# Reshaping an antibody interface against a bacterial peptidase-domain protein

The target is a bacterial peptidase S24/S26A/S26B/S26C domain-containing protein.

Target sequence: MRVSGESMKDVGIFPNDILIVDRSINPIDGKIVIAAIDGELTVKRLKKEKSAVYLMPENKDFKPIVITEMQDLNIWGVVTNVIHSF

Starting antibody Fv, with heavy (HC) and light (LC) chains each numbered sequentially: VH: EVQLVQSGAEVKKPGESLRISCKGSGYSFTSHFTTWVRQMPGKGLEWMGRIYPRKSKTNYSPSFQGHVTISADKSISTAYLQWSSLKASDTAMYYCARLGRDEDNVFDYWGQGTLVTVSS VL: DIQMTQSPSSLSASVGDRVTITCRASQSILIILNWYQQKPGKAPKLLIYAADSLQSGVPSRFSGSGSGTDFTLTISSLQPEDFATYYCQQYYSPSHYTFGQGTKVEIK

Every structure and binding outcome here is a computed prediction, not a measurement.

## CDR-H1, CDR-L1 and their neighbours

The first candidate combines HC Phe33Trp and HC Asp104Trp. Phe33, in CDR-H1, rests against the target loop of Thr68, Glu69 and Met70, while Asp104, in CDR-H3, only grazes target Lys63 and Pro64. Carrying both substitutions, the modelled complex appears far less stable than that of the starting design, our initial template. No reliable pose emerges. Two bulky indoles may be more than the interface can hold, but their effects cannot be separated.

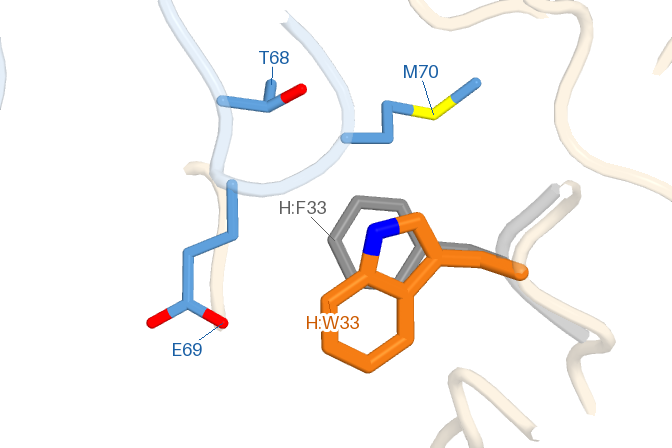
HC Phe33Trp beside target Thr68, Glu69 and Met70, with the old side chain gray, the new one orange and target residues blue. Here and below, any dashes link polar atoms that lie close in one sampled model; only those that persist from model to model count as bonds in the text.

Next comes LC Ile32Phe, in CDR-L1, where the isoleucine lies against Tyr54 and Val66 on the target's strands. Set against the template, this variant's predicted binding is superior. Phenylalanine keeps both contacts and also reaches target Pro64 and Ile65. Nearby, LC Ala50 gains a backbone hydrogen bond to target Lys63, although HC Phe33 loses touch with target Thr68. The flat ring probably covers this largely nonpolar patch more fully than a branched side chain can. This candidate becomes the template.

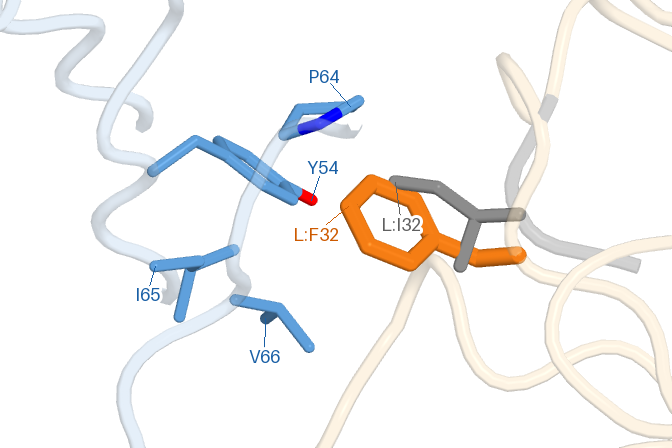
LC Ile32Phe with target Tyr54, Pro64, Ile65 and Val66.

HC Ser31Asp adds a negative charge in CDR-H1, at a serine that just brushes target Met70. With it included, the antibody is expected to track the template closely. Aspartate makes the same glancing contact and finds no charged partner, which suggests a peripheral position. The template is unchanged.

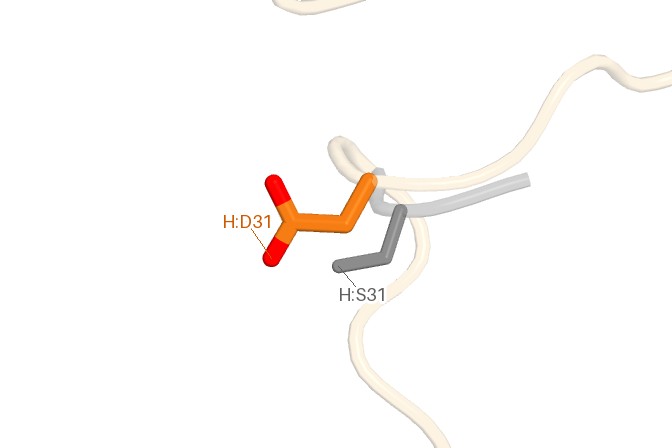
HC Ser31Asp, with no target residue near enough to be drawn.

HC Ser31Gln lengthens that same edge residue, while LC Phe32Trp enlarges the ring lying on target Tyr54, Pro64, Ile65 and Val66. Together they greatly weaken predicted binding, and the antibody cannot be placed with confidence. Crowding by tryptophan is the more plausible cause, since LC position 32 is much more closely engaged, but the glutamine is not tested alone.

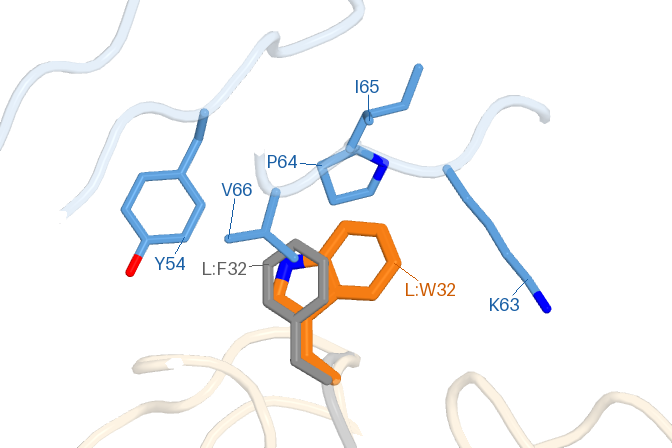
LC Phe32Trp, laid onto the template's pose, with target Tyr54 and Lys63 through Val66.

## Around target Glu69 and Tyr54

HC Ser31Asp returns, now with HC Lys57Ser in CDR-H2. Ser31 skims target Met70, and Lys57 forms a salt bridge with target Glu69. With this pair, the modelled complex appears more stable than the template's. Ser57 hydrogen-bonds to Glu69 and Asp31 remains marginal. HC Phe33 regains target Thr68, while HC Arg50 loses its own salt bridge to Glu69.

Because Ser31Asp alone makes little difference, Lys57Ser is the likely source of the gain. The contacts do not fully explain it, as two salt bridges disappear. Exposed ion pairs can be worth little in water, and a short serine may hold the glutamate at less cost in flexibility. Both substitutions enter the template.

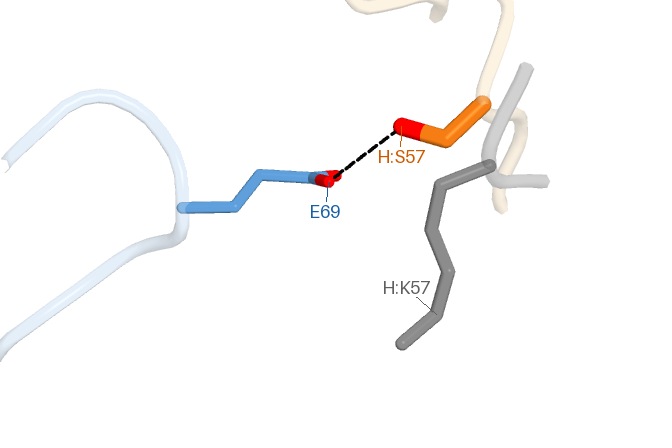
HC Lys57Ser with target Glu69.

The next candidate pairs HC Phe33Trp with LC Phe32Asn, replacing the ring on target Thr68 through Met70 and the ring on the patch around target Tyr54. Its predicted binding proves far inferior to the template's, and no dependable pose is found. A small polar amide is a poor substitute for a ring on a nonpolar surface. Still, Phe33Trp also features in the first candidate, so either change could be responsible.

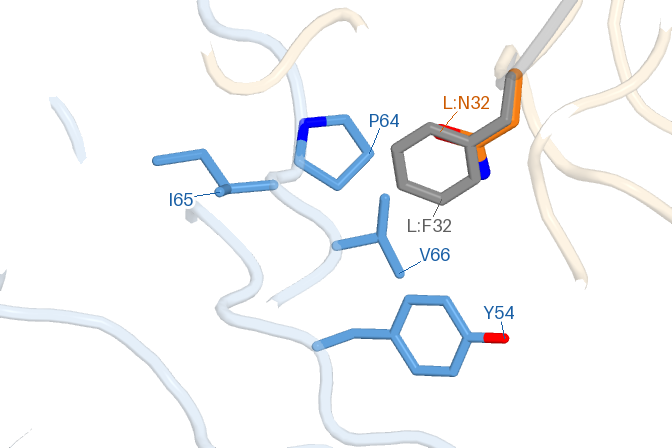
LC Phe32Asn, laid onto the template's pose, with target Tyr54, Pro64, Ile65 and Val66.

## CDR-H3 and CDR-L2

HC Glu103Tyr places an aromatic ring in CDR-H3, where the glutamate leans on target Ile65. With tyrosine here, the antibody is expected to underperform the template. The ring does reach further, touching target Ile37, Asp38, Ile65 and Ile67, and HC Tyr52 gains packing and a hydrogen bond with target Asp72. However, HC Phe33 and Tyr52 both leave target Met70, HC Ser57 loses its bond to Glu69, and HC Asp102 comes close to the like-charged target Asp72. The new contacts seem to come at the price of shifting the heavy chain off its established ones, and the template stays.

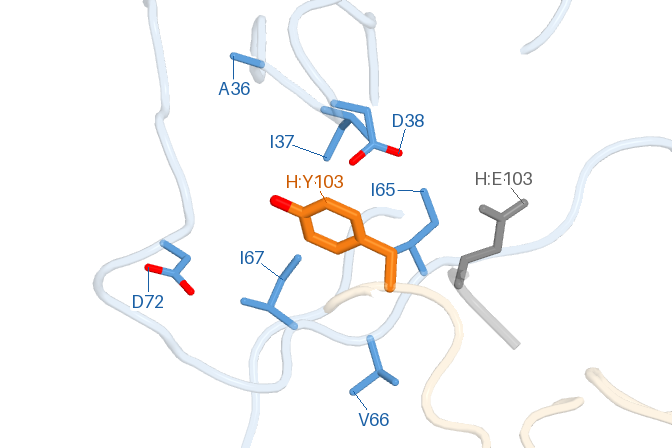
HC Glu103Tyr with target Ala36 through Asp38, Ile65 through Ile67, and Asp72.

HC Arg101Ser shortens another CDR-H3 residue. The arginine lies against target Met70, hydrogen-bonds to its backbone, and makes a backbone hydrogen bond with target Gln71. The substitution leaves predicted binding about as it is. Serine retains only faint contact with those two residues, so the arginine's interactions may do little more than repay the cost of ordering and desolvating it. The template keeps Arg101.

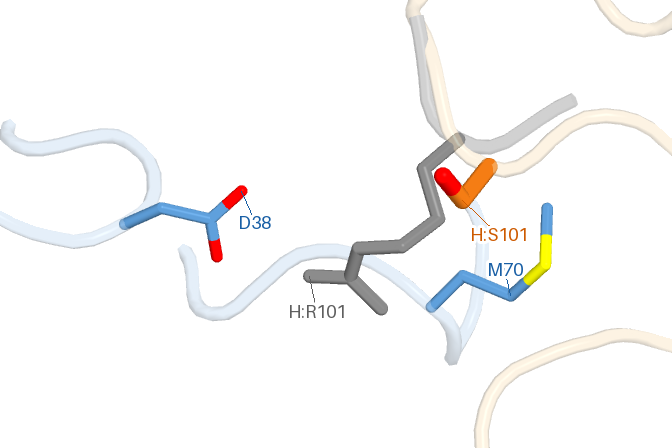
HC Arg101Ser with target Asp38 and Met70.

HC Val106Gly and LC Ser53Asp come together. Val106, in CDR-H3, has no lasting contact with the target, whereas Ser53, in CDR-L2, hydrogen-bonds to target Lys63. Carrying both, the complex is predicted to be more stable than the template's. Asp53 forms a salt bridge with Lys63, joining the one from LC Asp52. Gly106 stays clear of the target, and HC Glu103 lets go of target Ile65. A second carboxylate beside the lysine is an appealing explanation, but glycine could also alter how CDR-H3 sits, so the credit belongs to the pair. Both are carried forward in the new template.

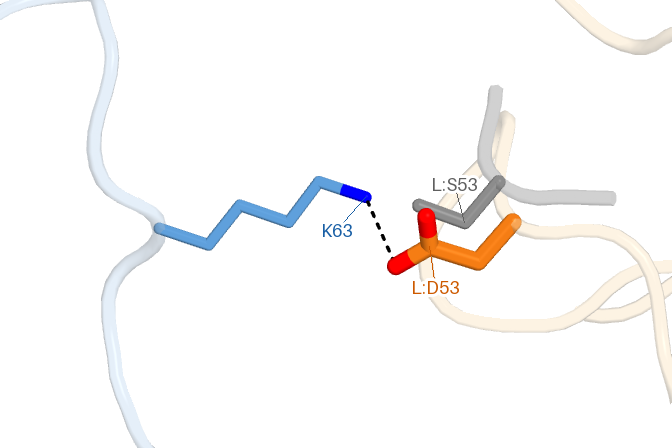
LC Ser53Asp with target Lys63.

## The light chain along the target's strands

LC Leu30Trp enlarges a CDR-L1 residue that touches target Met56. Compared with the template, this variant has inferior predicted binding. Tryptophan keeps Met56 and adds target Lys47 and Tyr54, while LC Pro94 picks up target Thr68. These gains do not explain the result. The indole may fit awkwardly or hinder the lysine's solvation, and leucine is retained.

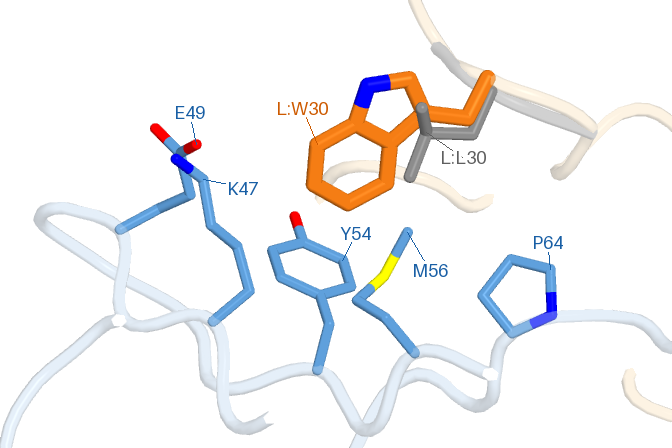
LC Leu30Trp with target Lys47, Glu49, Tyr54, Met56 and Pro64.

Another candidate joins HC Asp31Gly with LC Tyr92Leu. Asp31 hardly meets target Met70. Tyr92, in CDR-L3, lies against target Glu49 and Tyr54, with a hydrogen bond to Glu49 and a backbone hydrogen bond to Tyr54. With these substitutions, the antibody is expected to fall short of the template. Leucine preserves both interactions with Tyr54 but loses Glu49 entirely. Gly31 remains peripheral, and LC Pro94 again reaches target Thr68. Losing the tyrosine's reach and hydroxyl is the likelier cause, though glycine might also loosen CDR-H1.

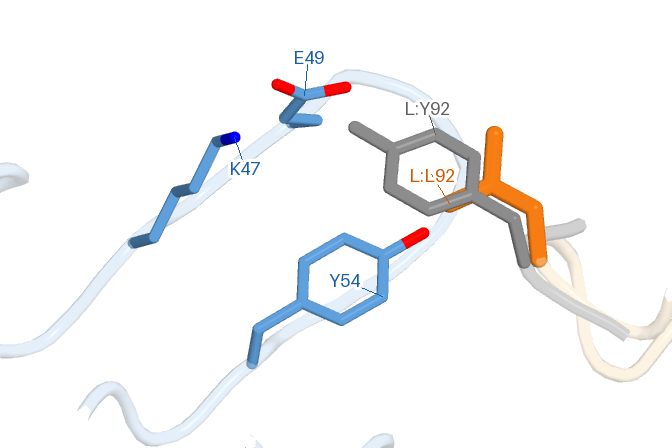
LC Tyr92Leu with target Lys47, Glu49 and Tyr54.

LC Phe32Trp is now paired with LC Ala50Pro. Phe32 covers target Tyr54 and Pro64 through Val66, while Ala50, in CDR-L2, touches target Lys63 and bonds to it through the backbone. The two changes sharply weaken predicted binding and leave no trustworthy pose. Proline restricts the backbone and could disturb the loop that holds Lys63. Tryptophan at position 32 has now accompanied two large losses, consistent with limited room, although it is never tested alone.

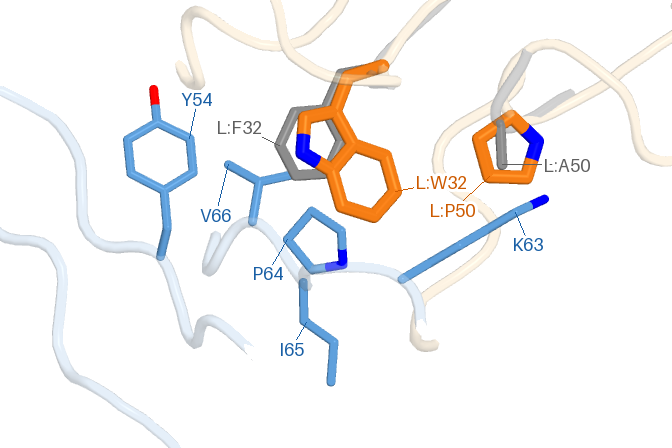
LC Phe32Trp and LC Ala50Pro, laid onto the template's pose, with target Tyr54 and Lys63 through Val66.

## The heavy chain at the Thr68–Met70 loop

HC Phe33Leu trims the side chain that spans target Thr68, Glu69 and Met70. With leucine, the modelled complex appears about as stable as the template's. Only the Met70 contact survives, but HC Arg50 recovers its salt bridge to Glu69. That may compensate, or nonpolar contact with Met70 may be the main job of this position. Phenylalanine stays in the template.

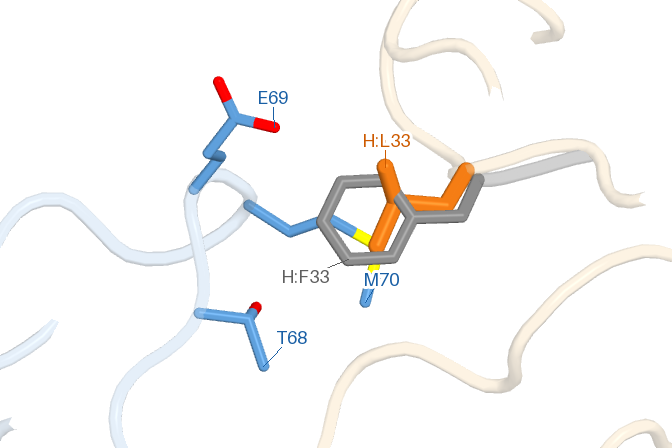
HC Phe33Leu with target Thr68, Glu69 and Met70.

HC Tyr52Pro and LC Tyr91Pro replace a CDR-H2 ring resting on target Glu69 and Met70 and a CDR-L3 ring resting on target Val66. Against the template, this variant's predicted binding is far inferior. Pro52 has no consistent contact, and Pro91 scarcely reaches Val66. HC Phe33 and Leu99 lose Met70, and HC Ser57 loses Glu69. HC Arg50 now touches target Thr68 and bonds to its backbone, and HC Arg54 forms a salt bridge with target Asp72, but these evidently do not compensate. Lost packing and distorted loops could both contribute, from either proline.

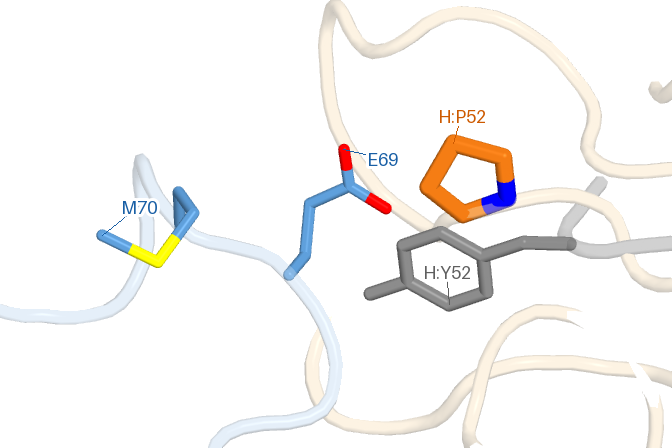
HC Tyr52Pro with target Glu69 and Met70.

HC Phe33Arg with HC Arg50Ser moves a positive charge from CDR-H2 into CDR-H1. In the template, Phe33 contacts target Thr68 through Met70, and Arg50 has no stable target partner. With this pair, the antibody is expected to bind less well than the template. Arg33 touches Thr68 and forms a salt bridge with Glu69, while Ser50 stays unengaged. Target Met70, however, loses its packing with HC positions 33, 52 and 99 and its backbone bond to HC Arg101. HC Lys55 meets target Gln71, and HC Glu103 reaches target Ile37 but also approaches the like-charged Asp38. The pair seems to trade enclosure of the methionine for a less valuable ion pair.

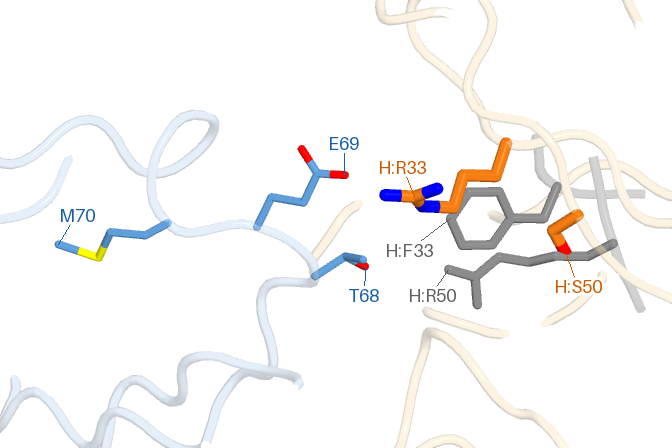
HC Phe33Arg and HC Arg50Ser with target Thr68, Glu69 and Met70.

## What the target asks of a binder

The best design overall carries HC Ser31Asp, Lys57Ser and Val106Gly with LC Ile32Phe and Ser53Asp. It is predicted to bind far better than the starting antibody, with a confidently modelled interface.

Final sequence: VH: EVQLVQSGAEVKKPGESLRISCKGSGYSFTDHFTTWVRQMPGKGLEWMGRIYPRKSSTNYSPSFQGHVTISADKSISTAYLQWSSLKASDTAMYYCARLGRDEDNGFDYWGQGTLVTVSS VL: DIQMTQSPSSLSASVGDRVTITCRASQSILIFLNWYQQKPGKAPKLLIYAADDLQSGVPSRFSGSGSGTDFTLTISSLQPEDFATYYCQQYYSPSHYTFGQGTKVEIK

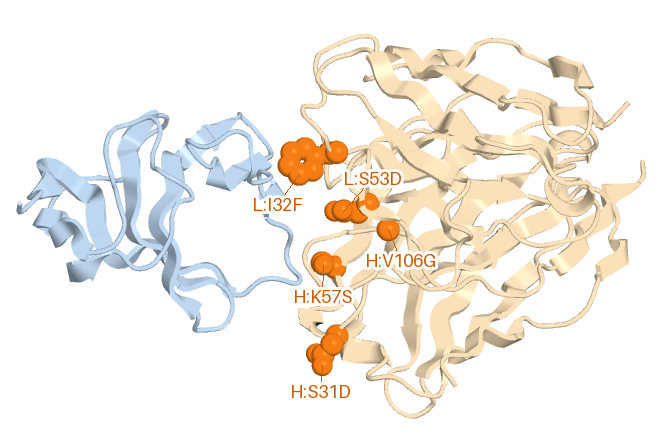
The whole final complex, with the target pale blue, the antibody pale orange and side chains that differ from the start as orange spheres.

On the light chain, the predictions favor phenylalanine at LC 32 over the target's Tyr54 and Pro64–Val66 patch, with leucine at LC 30 beside target Met56. They also support keeping LC Tyr91 on target Val66 and LC Tyr92 within hydrogen-bonding reach of target Glu49, though these are only changed in pairs. Target Lys63 appears well served by aspartates at LC 52 and 53 and the backbone of LC Ala50.

On the heavy chain, they favor nonpolar packing around target Met70 from HC Phe33, Tyr52 and Leu99, with leucine an acceptable alternative at HC 33. A short hydrogen-bonding serine at HC 57 suits target Glu69 better than lysine. HC 31 and HC 101 each tolerate serine as well as their charged residue.

The predictions discourage extra bulk at LC 30 and HC 103, and changes that pull the heavy chain off Met70 or bring its acidic residues near target Asp38 or Asp72. Paired substitutions also cast doubt on tryptophan at HC 33 or LC 32, asparagine at LC 32, and new prolines at contact positions. Added contacts appear most useful when the packing around Met70 and Tyr54 stays intact.